The target is threonylcarbamoyl-AMP synthase from Pseudomonadota.

Target sequence: MTSTFRLHRAVRLIRQGGVVALPTEAVWGLSCDPLNPRAVARLLAIKQRPVHKGLILVAADIAQLAPFARIEDPVCAVARATWPGPHTWLLPAREALPDWLSGGRDRVACRVTSHPLLAALCRTVGSALVSTSANRTGLPPARSALQVRRRCPGTDLLLHGRSGGLQRPTPIRDARSGEVLRAG

Starting minibinder sequence: MSEEEVWEIIKTPVQIAIILLEALKVRNEDDEEAAKEIEQYIKELKQVLRAVKRILREIRRRAQ

This is the structural model for those sequences.
Amino acid sequence: MTSTFRLHRAVRLIRQGGVVALPTEAVWGLSCDPLNPRAVARLLAIKQRPVHKGLILVAADIAQLAPFARIEDPVCAVARATWPGPHTWLLPAREALPDWLSGGRDRVACRVTSHPLLAALCRTVGSALVSTSANRTGLPPARSALQVRRRCPGTDLLLHGRSGGLQRPTPIRDARSGEVLRAG
Amino acid sequence: MSEEEVWEIIKTPVQIAIILLEALKVRNEDDEEAAKEIEQYIKELKQVLRAVKRILREIRRRAQ
């Protein structure tokens, strides 16, 4: 399906500040380096998304989240129990986390993905990545490569593969309060 | 460029450096001496970050 060559092309692009589209658990998503402010700005412009909304970090394993979120905090146990899996949790943010990830809050949305292609991308990059649906704000997310090209024309590379088959984006819950921010 | 904008630009690389050092500490968790040295760099940068944040809070307070 996705060649090793194309995966490494995506990795190089992400390291250079590119925005890569790929299928995820439900829909196609956009990913970039969370620590490259120009890459994040490009991703937000494609989506027309305000920075105060924050962004989701996706990882191949919990250790990749450690620099961004206080995964050792006991409130994170409920999140760890659901991972790897299609569950996004707001976790306590590290002190230094940039506002473009947290939206200026003390929490950051995180997921340890079980989606093979997305996990392979995070593992090969060696870091958690921004992951967000491939859509402009308020419009339906892309479910195919063709829709990504139509709806997200600033994307640098489409990494083709199979989606995870979910109908809706993953639910988001706050690990401390249990508040549901997005129903699945 | 406003004073606030300058300090926001300064803040970003300090934040990124701290996060990268946190990641490096995880990769070196089995080397106690390296991890301790990295932790010291993190502590120093956090002091800088806190100072920058204090400066930004004061600028914003004056502007109300």

All structures and changes in binding described here were predicted by computation, and none was measured.

The variant L49V/R50E was strongly disfavored by the calculation. In the starting binder, Leu49 of helix 2 had rested against target Ala96, and Arg50 had formed a salt bridge with target Glu95. The variant could not be placed on the target with any confidence. A shorter side chain and an acid facing another acid were both plausible liabilities, but their effects could not be separated. The starting design remained the parent sequence.

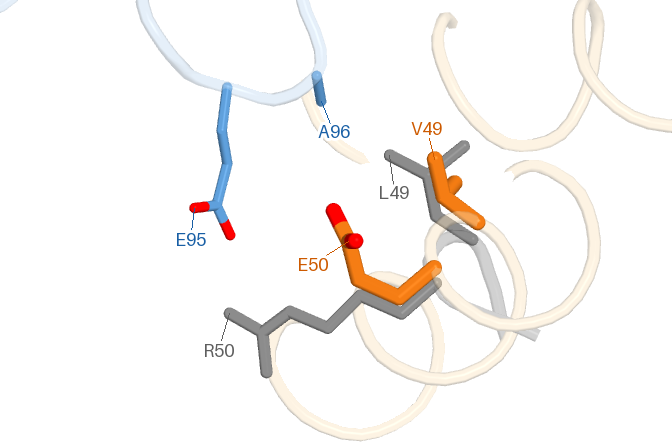
Binder substitutions L49V/R50E near target Glu95 and Ala96, with old side chains in gray, new ones in orange and target residues in blue. These views use one predicted model apiece and draw its polar contacts as dashes; some don't hold up in repeat predictions, and the text doesn't count them.

With P13N/K53R, the binder was more likely to bind, by the model, and both substitutions were kept. Position 13, in helix 1, made no lasting contact as proline or asparagine. In helix 2, Arg53 formed a hydrogen bond to the backbone of target Glu95, as Lys53 had. Removing proline may have steadied the helix, or arginine may have been a better placed donor, but the contacts did not settle the matter.

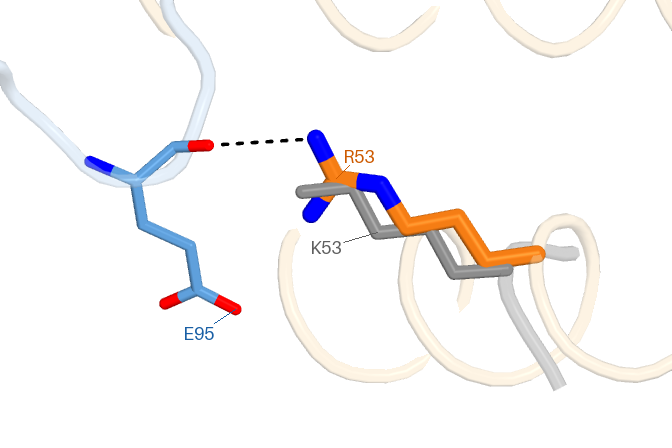
Binder substitution K53R beside target Glu95.

L20D/E22Q left the calculated binding essentially unchanged and was not retained. In helix 1, Leu20 had lain against target Leu35, which Asp20 only grazed. Gln22 preserved the contact of Glu22 with target Pro67, added a hydrogen bond to its backbone and reached target Arg94. The loss and gain may have offset each other, or neither may have mattered much.

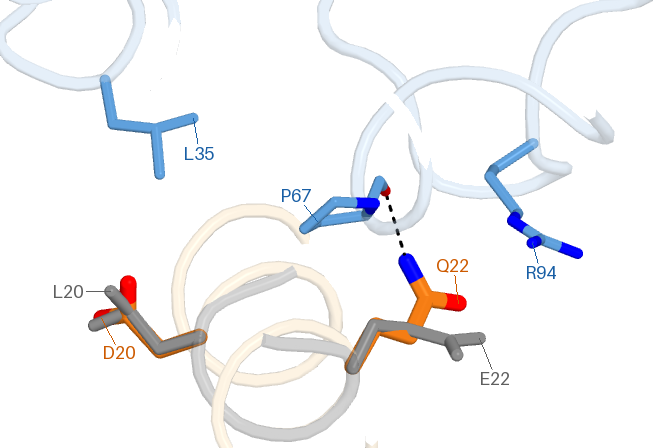
Binder substitutions L20D/E22Q with target Leu35, Pro67 and Arg94.

The calculation favored V14L/L20R, which became the parent sequence. Position 14 had no persistent contact before or after, and Arg20 took over the contact with target Leu35, as the hydrocarbon stem of arginine allows. The differences appeared elsewhere in helix 1. Binder Lys11 gained a salt bridge to target Asp99, Gln15 a hydrogen bond to the backbone of target Leu97, and Ile16 a contact with target Pro37, while Ile19 left target Pro98. The helix may have settled into a better position, though neither substitution could be credited alone.

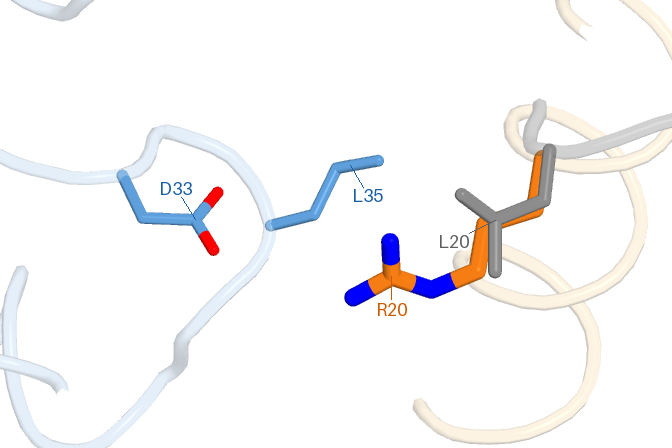
Binder substitution L20R near target Asp33 and Leu35.

The single substitution K46L in helix 2 made binding more likely, by the model, and was carried forward. Lysine and leucine both lay against target Glu95, so the list of partners did not explain the gain. Lys46 had formed no salt bridge there, and a compact nonpolar group may have fitted better against the carbon portion of the glutamate.

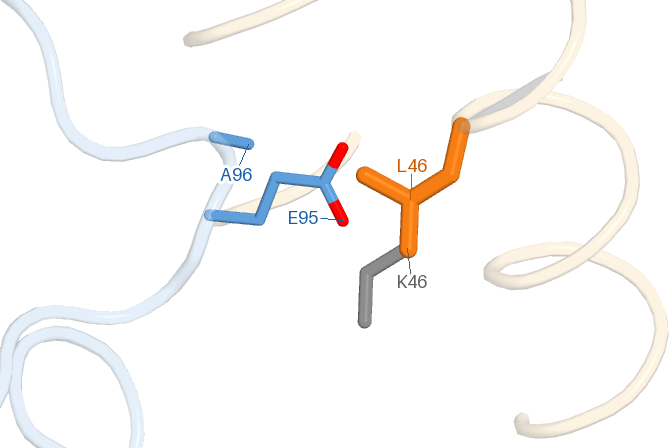
Binder substitution K46L beside target Glu95 and Ala96.

For A17T/E22Y, the model found little difference, and the parent sequence stood. Binder position 17 made no regular contact in either form. Tyr22 kept the contact with target Pro67 and extended to Arg94. As with glutamine, reaching Arg94 from this position brought no evident benefit.

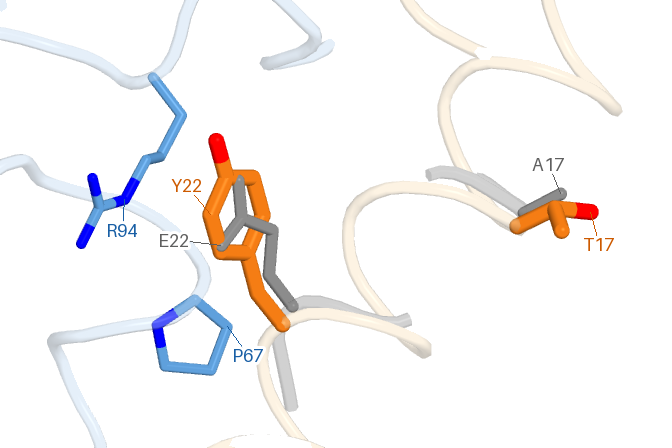
Binder substitutions A17T/E22Y, with target Pro67 and Arg94.

L46F was heavily disfavored by the calculation, and leucine was kept. Phe46 touched target Ala96 as well as Glu95, binder Arg53 gained a salt bridge to Glu95, and binder Ile19 regained target Pro98. However, the Lys11 salt bridge to target Asp99 and the Gln15 hydrogen bond to target Leu97 both disappeared. The bulky ring probably shifted the binder on its site, at a cost that the added contacts did not repay.

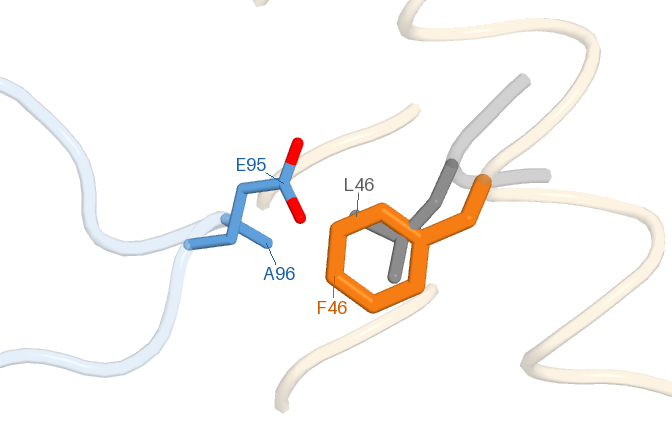
Binder substitution L46F beside target Glu95 and Ala96.

The calculation was indifferent to V26I, which was set aside. Val26, late in helix 1, had only brushed target Ala63 and Ala66, whereas the larger isoleucine sat against Ala66 and Pro67. Closer contact at this edge of the site apparently added little.

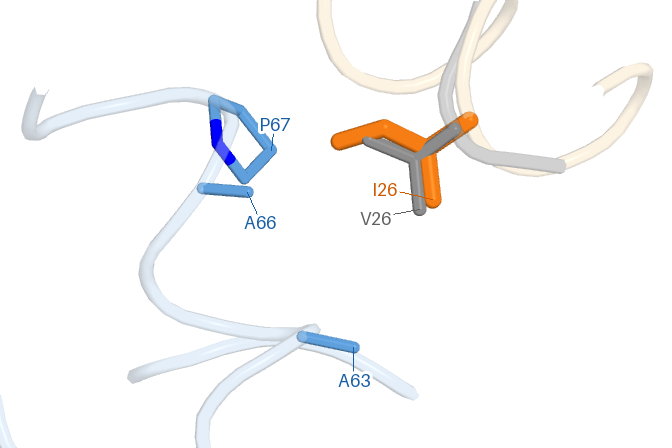
Binder substitution V26I with target Ala63, Ala66 and Pro67.

W7F/I19T was about as likely to bind as the parent sequence, by the model, and was not adopted. Binder position 7 had no consistent partner either way. Ile19 had spanned target Leu35, Pro67, Phe68, Ala96 and Leu97, and the smaller threonine gave up Ala96 and Leu97. Binder Gln15 exchanged its hydrogen bond to the backbone of target Ala96 for one to Asp99, binder Glu8 approached the like charge of Asp99, and binder Glu22 reached target Arg94. Despite its central place in a hydrophobic patch, position 19 tolerated a more polar residue in this pairing, perhaps because threonine retains a branch and a methyl group.

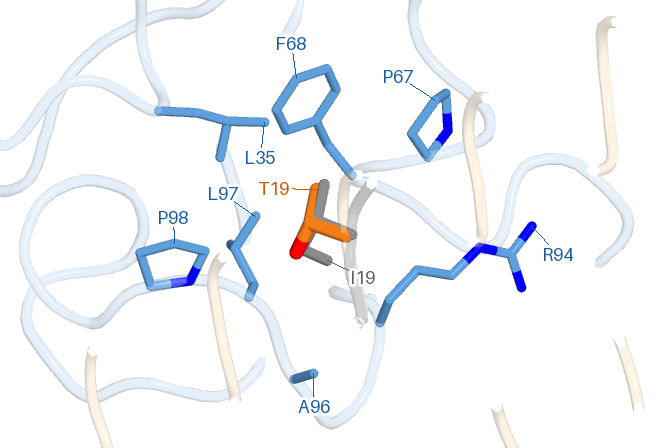
Binder substitution I19T among target Leu35, Pro67, Phe68, Arg94, Ala96, Leu97 and Pro98.

E32S had no appreciable effect in the calculation, and the parent sequence was unchanged. Neither side chain at this helix 2 position engaged the target, consistent with a site outside the interface.

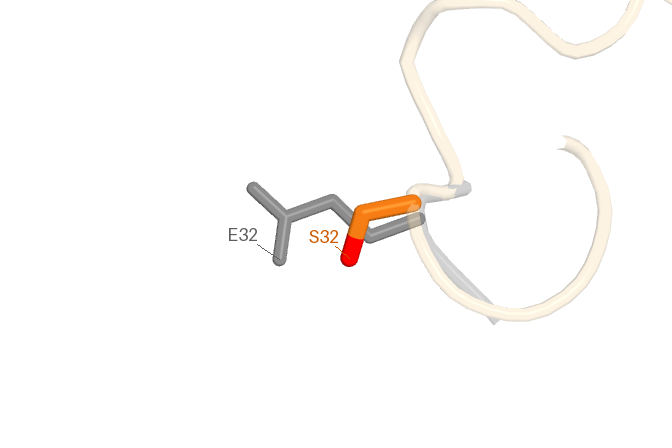
Binder substitution E32S, with no target residue near enough to be drawn.

I18A/E22R was much less likely to bind, by the model, and was discarded. Ile18 had covered target Ala96, which Ala18 scarcely reached. Arg22 kept the Pro67 contact and formed hydrogen bonds to the backbones of target Pro67 and Glu95, but brought its positive charge against target Arg94. Binder Lys43 gained a salt bridge to Glu95 and Ile19 touched target Pro98. Meanwhile, Ala96 lost its contact with Ile19 and its hydrogen bond from Gln15, and binder Leu46 parted from Glu95. Uncovering Ala96, charge repulsion or both could have outweighed the new polar bonds.

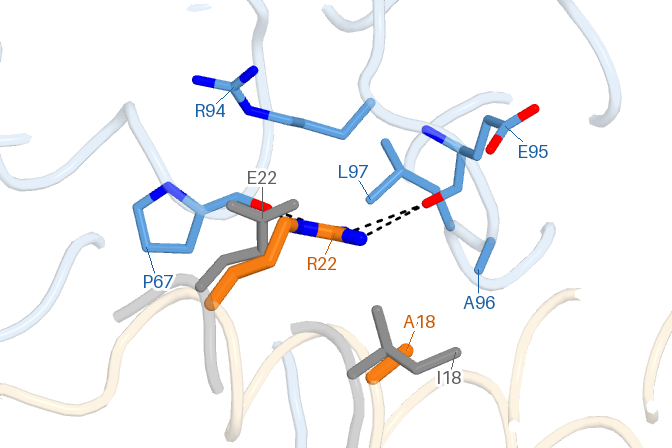
Binder substitutions I18A/E22R with target Pro67, Arg94, Glu95, Ala96 and Leu97.

The calculation also sharply disfavored Q15L/I16A, which was dropped. The amide of Gln15 had formed hydrogen bonds to the backbone of target Ala96 and Leu97. Leucine still touched target Ala96 and Pro98 but could not supply those bonds, and Ala16 lost the contacts of Ile16 with target Pro37 and Trp100. Binder Glu22 reached target Arg94, but the Lys11 salt bridge and the Ile19 contact with Leu97 were lost. Helix 1 had given up polar and nonpolar anchorage together, so the share of each was unknown.

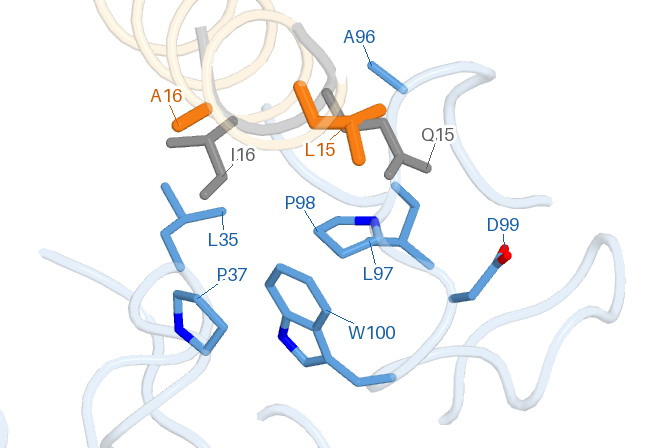
Binder substitutions Q15L/I16A with target Leu35, Pro37, Ala96, Leu97, Pro98, Asp99 and Trp100.

With I16F/R53V, binding was less likely, by the model, and neither substitution was kept. Phe16 added target Leu35 to the Pro37 and Trp100 contacts of isoleucine, while Val53 lost the hydrogen bond of arginine to the target Glu95 backbone. Binder Ile19 and Glu22 picked up target Pro98 and Arg94, respectively, but the Lys11 salt bridge and the Gln15 backbone bonds vanished. The ring may have displaced helix 1, or the missing donor may have loosened helix 2.

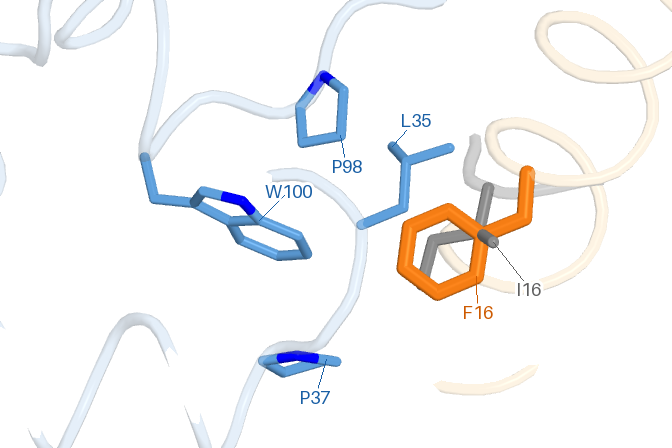
Binder substitution I16F with target Leu35, Pro37, Pro98 and Trp100.

L46M/R53Y was disfavored by the calculation and left behind. Met46 lay against target Glu95 and Tyr53 formed a hydrogen bond to its backbone, much as their predecessors had. Yet binder Gln15 again lost its bonds to target Ala96 and Leu97 as Ile19 met target Pro98. Preserving the local contacts of helix 2 was apparently not enough to hold helix 1 in place.

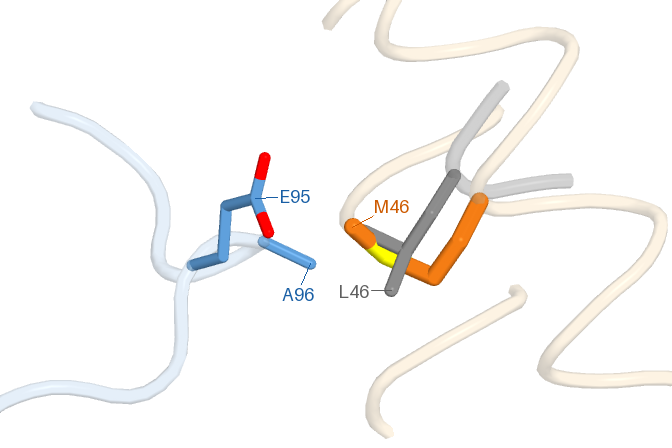
Binder substitution L46M beside target Glu95 and Ala96.

By the model, E22D/L49K was far less likely to bind, and the parent sequence was retained. Asp22 still touched target Pro67, but Lys49 only skimmed target Glu95 and Ala96, where Leu49 had sat against Ala96. The Lys11 salt bridge and Gln15 backbone bonds were lost, and Ile19 regained target Pro98. Since both variants that replaced Leu49 fared poorly, its nonpolar contact was probably important, although it was never changed alone.

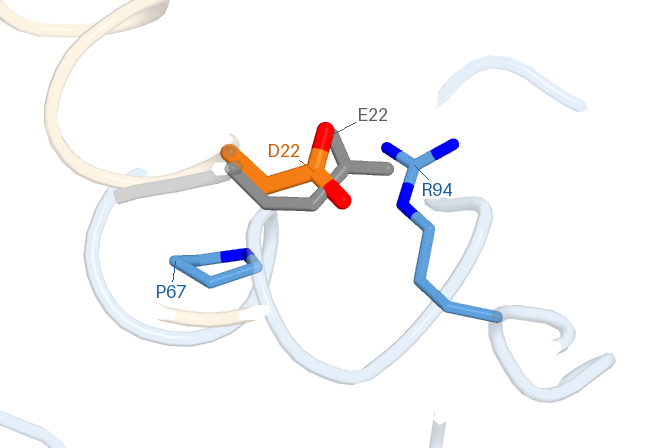
Binder substitution E22D near target Pro67 and Arg94.

The best design overall combined P13N/V14L/L20R/K46L/K53R. The calculation strongly favored it over the starting binder, and its interface was predicted with confidence.

Final sequence: MSEEEVWEIIKTNLQIAIIRLEALKVRNEDDEEAAKEIEQYIKELLQVLRAVRRILREIRRRAQ

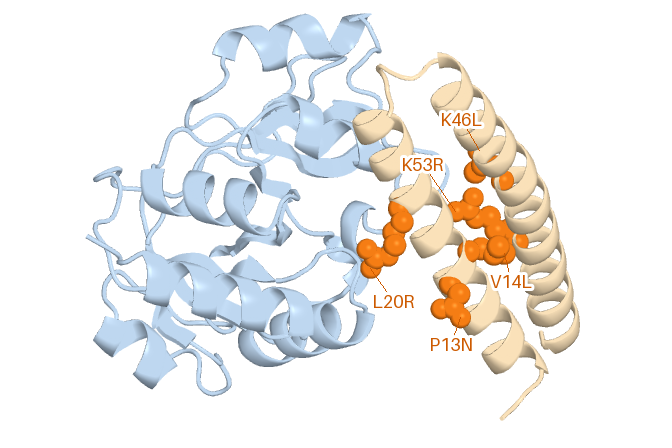
The final complex, with the target in pale blue, the binder in pale orange and side chains that differ from the start as orange spheres.

For this target, the predictions favored a binder that gripped the loop from Glu95 to Pro98 with both helices. Binder Ile18 and Leu49 covered target Ala96, and Gln15 supplied an amide to the backbone of Ala96 and Leu97. Target Glu95 was best met by a medium-sized aliphatic side chain at position 46, a positive charge at 50 and a hydrogen bond from arginine at 53. Along helix 1, the preferred design set Lys11 opposite target Asp99, Thr12 and Ile16 against Trp100, Arg20 against Leu35, and the branched Ile19 on the patch formed by Leu35, Pro67 and Phe68. Binder positions 7, 17, 26 and 32 accepted the substitutions tried, and position 22 accepted glutamine or tyrosine.

The clearest feature to avoid was phenylalanine at position 46. Paired substitutions also argued, less directly, against shortening the side chains at 16, 18 or 49, placing lysine at 49, removing the amide at 15, replacing Arg53, or setting like charges opposite target Arg94 and Glu95. Added contacts alone were a poor guide, and the predictions generally favored keeping the Gln15 bond to the Leu97 backbone and the Lys11 salt bridge intact.